# Minibinder variants against a DUF3052 domain-containing protein

The target was a DUF3052 domain-containing protein from Actinomycetes.

Target sequence: MSSTAGGGSTQTGSVTGPAERLGFKPGMVIQELGWDNDTDDGLRVAIEDAIDADMVDGDYGNVVDAVLLWWRKEDGDLVDGLVDSLTDLVGGGVIWLLTPKIGRPNAVDAADVAEAAPVAGLAQTTTAGVSKDWAATRLVAPKTPA

Starting binder, the first reference: PTIRDALEEIYRKLMEAAEGEEREVIRQVKAEFEREYPELARKEATEENIKKFMRYFGKVARRFYRANGLDALDFLARLREFVEEWKRKNQ

Co-folded model of the target and the binder:
């Protein structure tokens, strides 16, 4: 099936949804950590629609393909949160770190993320625009390809 | 008060706000939540347990709304509002 068949329509603009920008596809098991009342429900619904399943929580107890981690300044030491997020993650898997944007309560500065990631053994690779209020940063543990 | 007590009051408000086919979906969500999380329903409505209620009731709702081709966003916003209202009345 051609993915570019719709190319050329100017009124369709961006057809890439937020879950697609995070690389989430049907069949993936995504673990959501750090949920609270302030999370972006629009993003959460979009992700579950894209993977056609519920995200799992921290009690899942099996290997997951990626982690979605919501982290606020008040949640504590970011390095500890990132290290804990590795627990169920498949080798070479991705943590998408969601932090409140600058100007929002409990904002986490991009510089703080950049400092914490290598200390937790993670490489920051990119960011994605997927939420009005939350910044999304892609973090990967070094791993031999499977 | 228990999580079951909170569920019953919040459910009534959700049903009052619901329109059309959404009502049957919400009824199914309540039934499935009670089946899937019976131990939580019996617990005291502490701050911790109310958060678990909102998380897992919301999770079941997202599943059923997805299965029925409905958008859960307005429902989740109302759930948050009604949970906060219930907490204020029962603190």
């Amino acid at each position: 099936m051609s993915s570019t068949a719709g190319g050329g329509s100017t009124q369709t603009g961006s057809v890439t949804g937020p879950a697609e920008r995070l690389g989430f596809k049907p069949g993936m098991v995504i673990q959501e950590l750090g949920w609270d009342n302030d999370t972006d429900d629009g993003l959460r619904v979009a992700i579950e629609d894209a993977i056609d399943a519920d995200m799992v929580d921290g009690d899942y107890g099996n290997v997951v393909d990626a982690v979605l981690l919501w982290w606020r300044k008040e949640d504590g030491d970011l390095v500890d949160g990132l290290v804990d997020s590795l627990t169920d993650l498949v080798g070479g898997g991705v943590i998408w770190l969601l932090t409140p944007k600058i100007g929002r309560p409990n904002a986490v500065d991009a510089a703080d993320v950049a400092e914490a990631a290598p200390v937790a053994g993670l490489a920051q690779t990119t960011t994605a625009g997927v939420s009005k209020d939350w910044a999304a940063t892609r973090l990967v543990a070094p791993k031999t390809p499977a | 008060p228990t999580i079951r007590d909170a569920l019953e009051e919040i459910y009534r408000k959700l049903m009052e706000a619901a329109e059309g086919e959404e009502r049957e979906v919400i009824r199914q969500v309540k039934a499935e939540f009670e089946r899937e999380y019976p131990e939580l329903a019996r617990k005291e409505a502490t701050e911790e347990n109310i958060k678990k209620f909102m998380r897992y009731f919301g999770k079941v709702a997202r599943r059923f709304y997805r299965a029925n081709g409905l958008d859960a966003l307005d429902f989740l916003a109302r759930l948050r509002e009604f949970v906060e209202e219930w907490k204020r009345k029962n603190q």

All structures and all effects of sequence changes were predicted computationally, not measured.

## 1. R55Y and R66K

On binder helix 4, R55 lay against target W35 and hydrogen-bonded to the E32 backbone, while R66 paired with target E48 and D54 and touched A53. The double mutant outperformed the starting binder in silico and became the reference.

Y55 kept the contact with target W35 and hydrogen-bonded to E32, while K66 paired with target D49 instead. Binder E84 also gained a hydrogen bond to target N37. Tyrosine may suit a spot offering both an aromatic ring and a carboxylate, but neither change was tested alone.

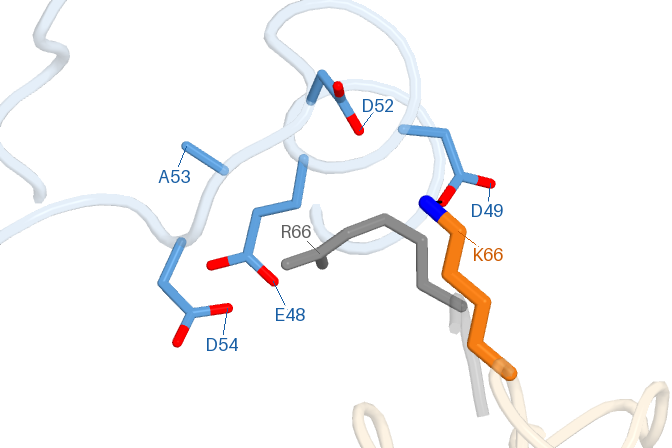
R66K, with the old side chain in gray, the new one in orange, and target E48, D49, D52, A53 and D54 in blue. Only one of the repeated predictions is pictured each time, with dashes for its possible hydrogen bonds; the text follows the consensus of the predictions, so the two can differ.

## 2. K59Y

Binder K59, on helix 4, rested against target D54 and hydrogen-bonded to the backbone of target M55. With tyrosine there, the mutant underperformed the reference by a wide margin. It could not be placed reliably on the target. A flexible, positive side chain probably fits this acidic loop better than a bulky neutral ring.

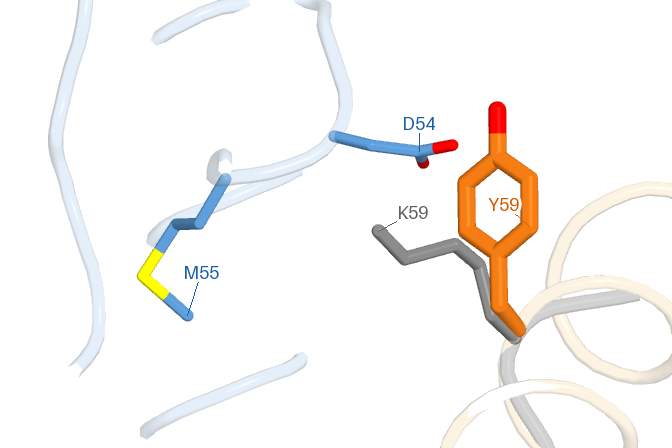
K59Y beside target D54 and M55.

## 3. G58Q

G58, on binder helix 4, had no consistent contact with the target. Glutamine left the design about level with the reference in silico and was not kept. Q58 reached target R44 with a hydrogen bond, whose benefit may have been offset by the cost of fixing a flexible polar side chain in place.

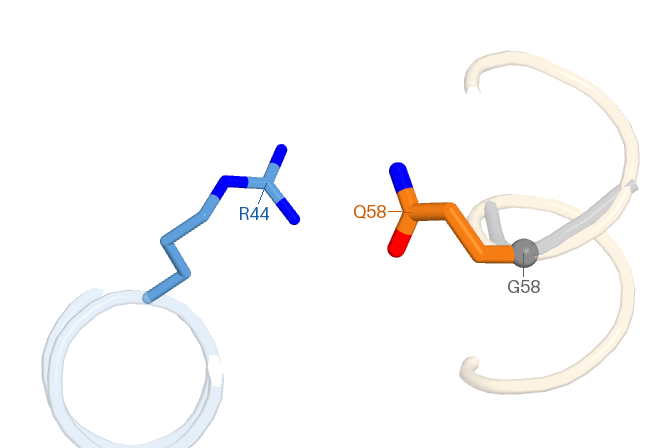
G58Q with target R44.

## 4. R62Y

Binder R62 formed a salt bridge from helix 4 to E48 on a target helix. The tyrosine mutant underperformed, so the reference stood.

Y62 leaned on target V45 and hydrogen-bonded to D49. Binder K59 lost its contact with target D54 and sat near the positive target R44, while binder R80 gained a hydrogen bond to target T39. The new neutral contacts apparently did not make up for the lost charge pair.

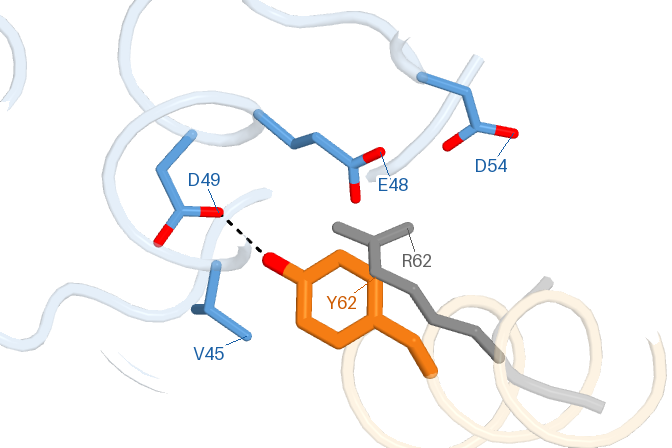
R62Y among target V45, E48, D49 and D54.

## 5. R62L and R63Q

These changes replaced neighbouring arginines on binder helix 4: R62, paired with target E48, and R63, which only grazed target D54. In silico, the mutant fell far below the reference.

The binder shifted, leaving L62 in marginal contact with target V83 and L86, and Q63 with target T87. The positive charges may help to hold helix 4 over the acidic patch, although the two changes cannot be weighed separately.

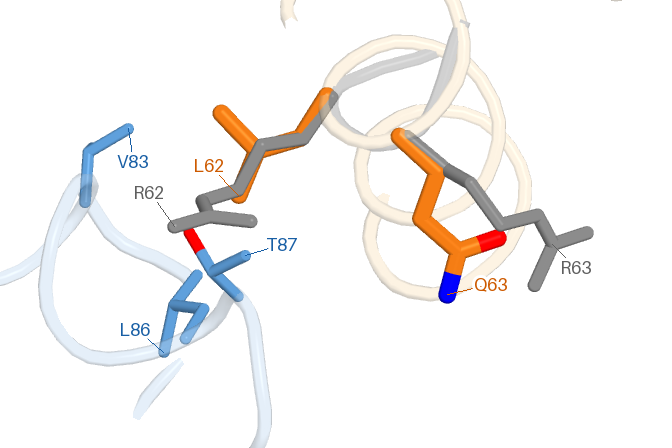
R62L and R63Q with target V83, L86 and T87.

## 6. K59Y and E84K

Binder K59 contacted target D54 and the M55 backbone, and binder E84, on helix 5, hydrogen-bonded to target N37. Changing both gave a mutant that greatly underperformed the reference. No dependable arrangement of the complex emerged. K59Y alone had done the same, so E84K provided no rescue and its own effect remained unclear.

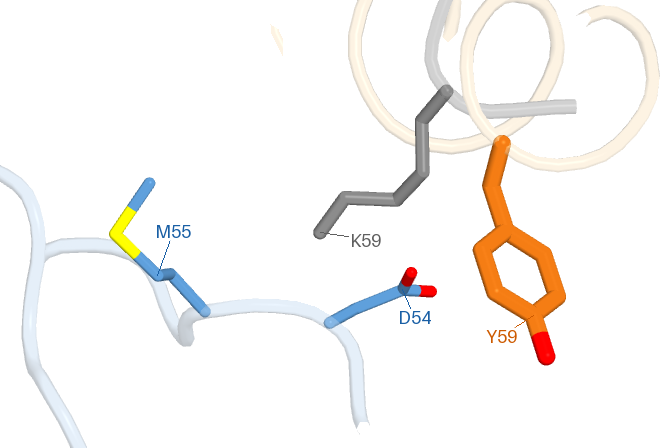
K59Y from the double mutant, with target D54 and M55.

## 7. R62N and L76K

In the reference, binder R62 paired with target E48, and L76 on binder helix 5 lay against target D41. This mutant underperformed in silico and was set aside.

N62 only brushed target D41 and V45. K76 formed a salt bridge with target D41 but, like binder K59, sat near the positive target R44. Binder Y55 gained packing against target E32, and binder E84 lost its bond to target N37. Both the missing arginine and the crowding of positive charges could have contributed.

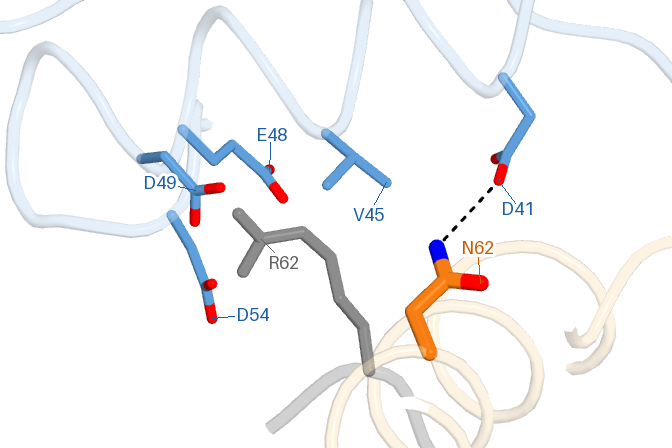
R62N with target D41, V45, E48, D49 and D54.

## 8. R80G

From binder helix 5, R80 lay along target N37 and formed a salt bridge with D41. Removing its side chain made the mutant underperform the reference severely. The binder's position on the target became uncertain. Glycine cannot reach across to the target's N37 loop and also tends to destabilize helices, either of which might explain the result.

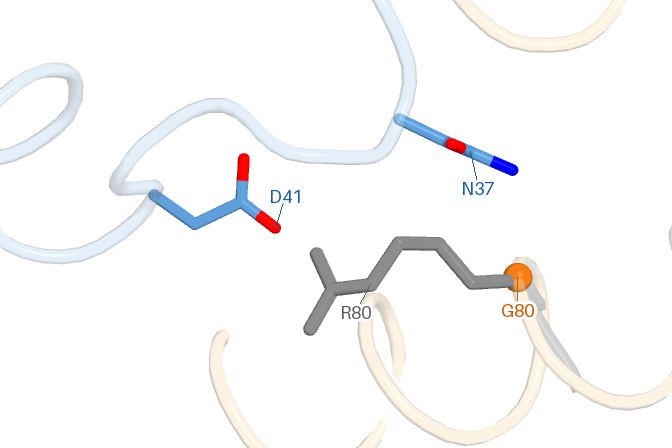
R80G with target N37 and D41.

## 9. A72I

A72, on binder helix 5, made no lasting contact with the target. The isoleucine mutant outperformed the reference in silico and replaced it, carrying Y55 and K66 along.

I72 settled against target V45, and binder R62 gained a salt bridge with target D54. The larger, branched side chain probably covered a hydrophobic spot that alanine was too short to reach.

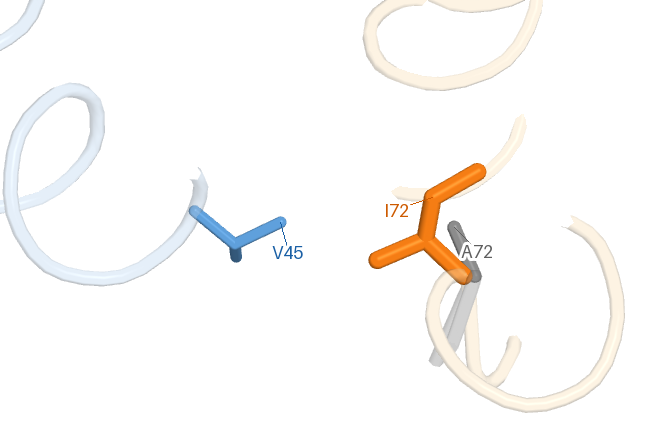
A72I next to target V45.

## 10. K51F and I72M

K51, on binder helix 4, lay against target W35 and D36 and formed a salt bridge with the latter, while binder I72 touched target V45. The new reference far outperformed this mutant.

F51 and M72 touched the same target residues, but the salt bridge was gone. Binder K66 also lost its pairing with target D49, and binder R80 came close to the like-charged target R44. Losing the positive charge beside target D36 is a plausible cause, though methionine may also have fitted less well.

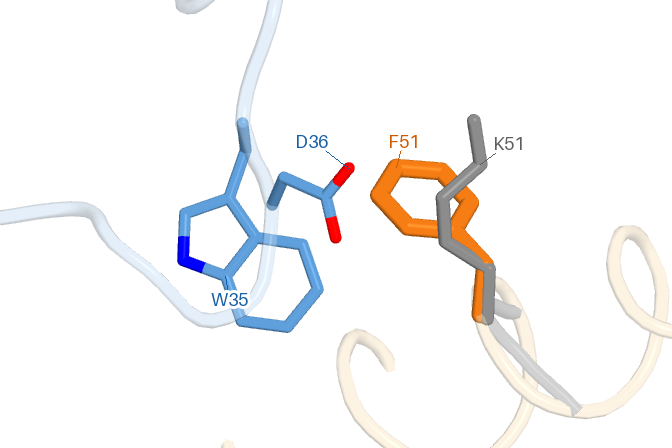
K51F with target W35 and D36.

## 11. L76D

Binder L76 sat against D41 on the target helix. An aspartate in its place underperformed heavily in silico. D76 still touched target D41, bringing negative charges together, and binder R62 lost its packing against target E48 and its salt bridge with D54. Repulsion from an already acidic surface is the likely explanation.

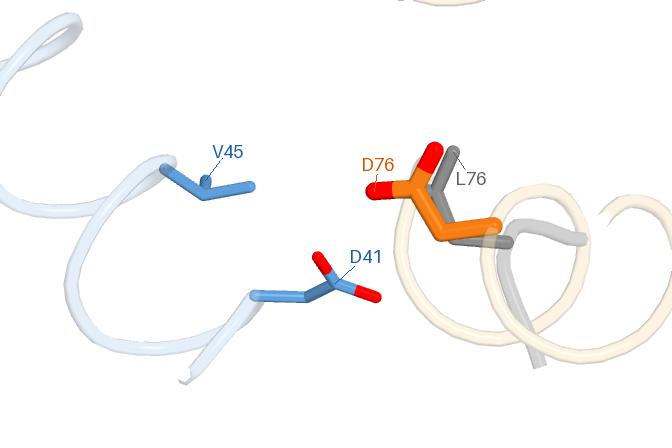
L76D with target D41 and V45.

## 12. A41L, Y56A and R80N

Binder A41, on helix 3, had no regular target partner, and Y56, on helix 4, hydrogen-bonded to target D57. In the current reference, binder R80 hydrogen-bonded to target N37 and the N37 and T39 backbone, and paired with D41. The triple mutant underperformed by a large margin.

Its placement was too uncertain for contacts to be assigned. As with R80G, a shorter residue at binder position 80 may have failed to reach the loop, but the other changes could share the blame.

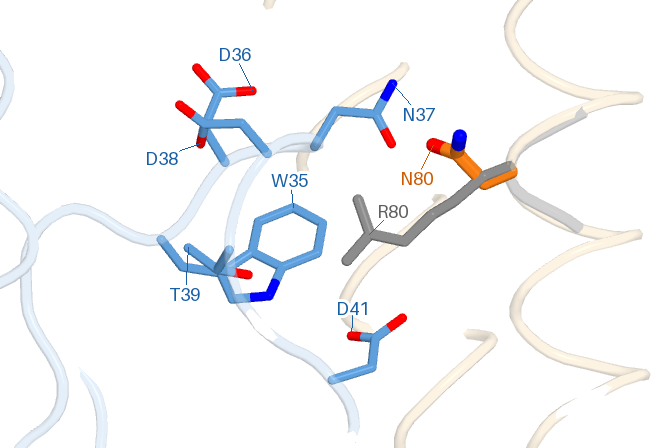
R80N beside the target loop from W35 to T39, and target D41.

## 13. K51I and Y56H

Binder K51 touched target W35 and paired with D36, while binder Y56 bonded to target D57. In silico, this combination underperformed the reference.

I51 retained contact with target W35 but not D36, and H56 scarcely reached target D57. Each change loosened contact with a loop aspartate, which suggests that hydrophobic contact with the tryptophan was not enough in this region.

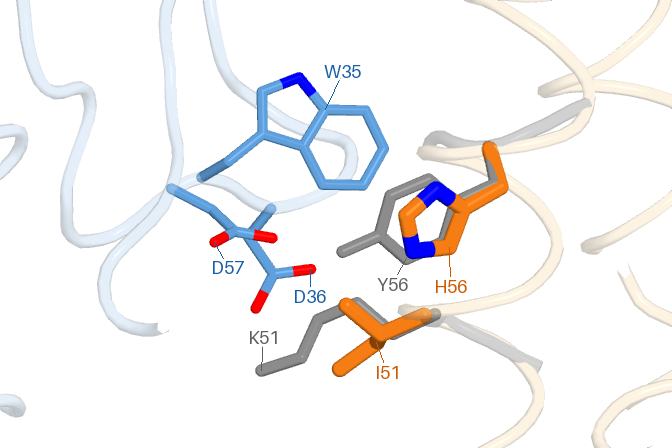
K51I and Y56H with target W35, D36 and D57.

## 14. Y55K, Y56W and L73H

Binder Y55 contacted target E32 and W35, and binder Y56 bonded to target D57. On binder helix 5, L73 covered target D41, G42 and V45. The mutant trailed far behind the reference in silico.

The prediction gave no trustworthy binding geometry. Both tyrosine hydroxyls were gone and a polar ring had replaced the leucine, but which of these mattered could not be determined.

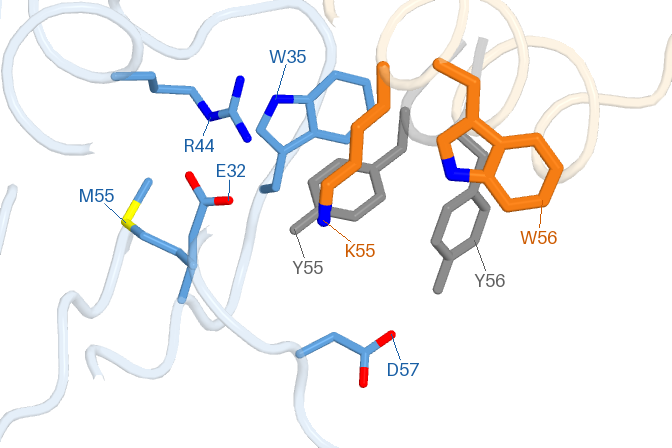
Y55K and Y56W with target E32, W35, R44, M55 and D57.

## 15. E47K, Y55R and L79F

Neither E47 on binder helix 4 nor L79 on helix 5 contacted the target consistently. Y55R restored the starting residue in place of the tyrosine that touched target E32 and W35. Together, the changes left the mutant strongly underperforming the reference.

K47 and F79 found no stable target partners. R55 formed a salt bridge with target E32 and touched D57, but left W35 and approached the positive R44. Binder K66 lost a salt bridge with target D52. Like mutant 1, this was consistent with a preference for tyrosine at binder position 55, although neither mutant isolated it.

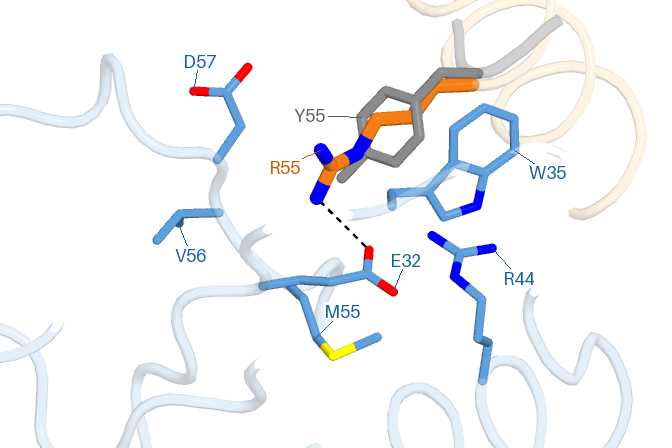
Y55R among target E32, W35, R44, M55, V56 and D57.

## 16. K51R, M54H and R80K

All three binder residues faced the same target loop. K51 touched target W35 and paired with D36, M54 lay against target W35 and N37, and R80 bonded to target N37, T39 and the nearby D41. The mutant outperformed the reference in silico, and all three changes were kept.

R51 and H54 preserved the packing of their predecessors, and K80 still touched target N37 and hydrogen-bonded to its backbone. The salt bridges to target D36 and D41 disappeared, so the contacts do not explain the gain, and no single change can be credited. Length and positive charge at binder positions 51 and 80 may matter more than those particular pairings.

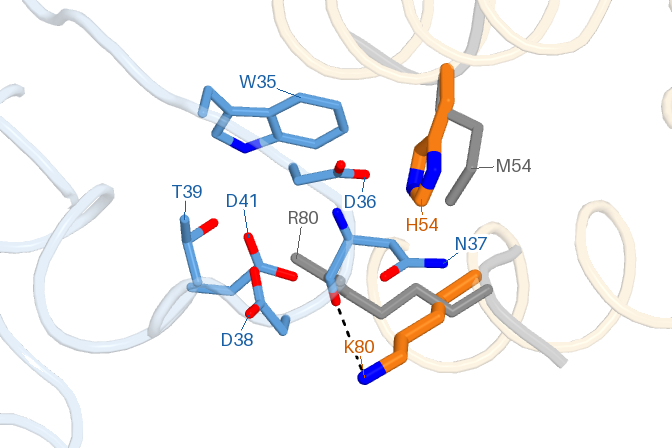
R80K and M54H with target W35 through T39, and target D41.

## What the target wants from a binder

Mutant 16 was the best design overall. It carried K51R, M54H, R55Y, R66K, A72I and R80K, far outperformed the starting binder in silico, and had a confidently predicted interface.

Final sequence: PTIRDALEEIYRKLMEAAEGEEREVIRQVKAEFEREYPELARKEATEENIRKFHYYFGKVARRFYKANGLDILDFLARLKEFVEEWKRKNQ

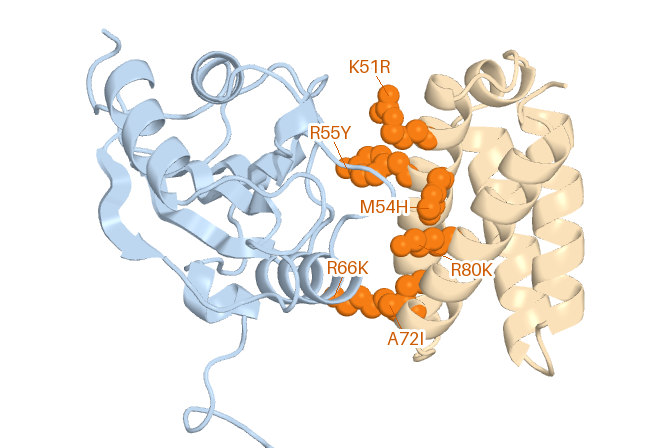
The whole final complex, with the target in pale blue, the binder in pale orange, and side chains that differ from the start as orange spheres.

The predictions favored long, positive side chains along binder helix 4, where K59, R62, R63 and K66 faced the target's acidic E48, D49, D52 and D54. Earlier on that helix, they favored tyrosine at position 55, against target W35 and E32, and possibly at 56, for target D57. The target loop from W35 to N37 was best served by lysine or arginine at binder positions 51 and 80, with binder H54 and E84 adding contacts. On helix 5, the favored side chains at 72, 73 and 76 were aliphatic, covering target D41, G42 and V45. Among the retained changes, only A72I was shown to help on its own.

Single changes argued against tyrosine at binder position 59 or 62, glycine at 80, and a negative charge at 76. Combined changes also cautioned, less firmly, against hydrophobic residues at 51 and positive ones at 55. An added hydrogen bond or salt bridge did not by itself ensure better predicted binding, particularly when existing contacts were given up along with it.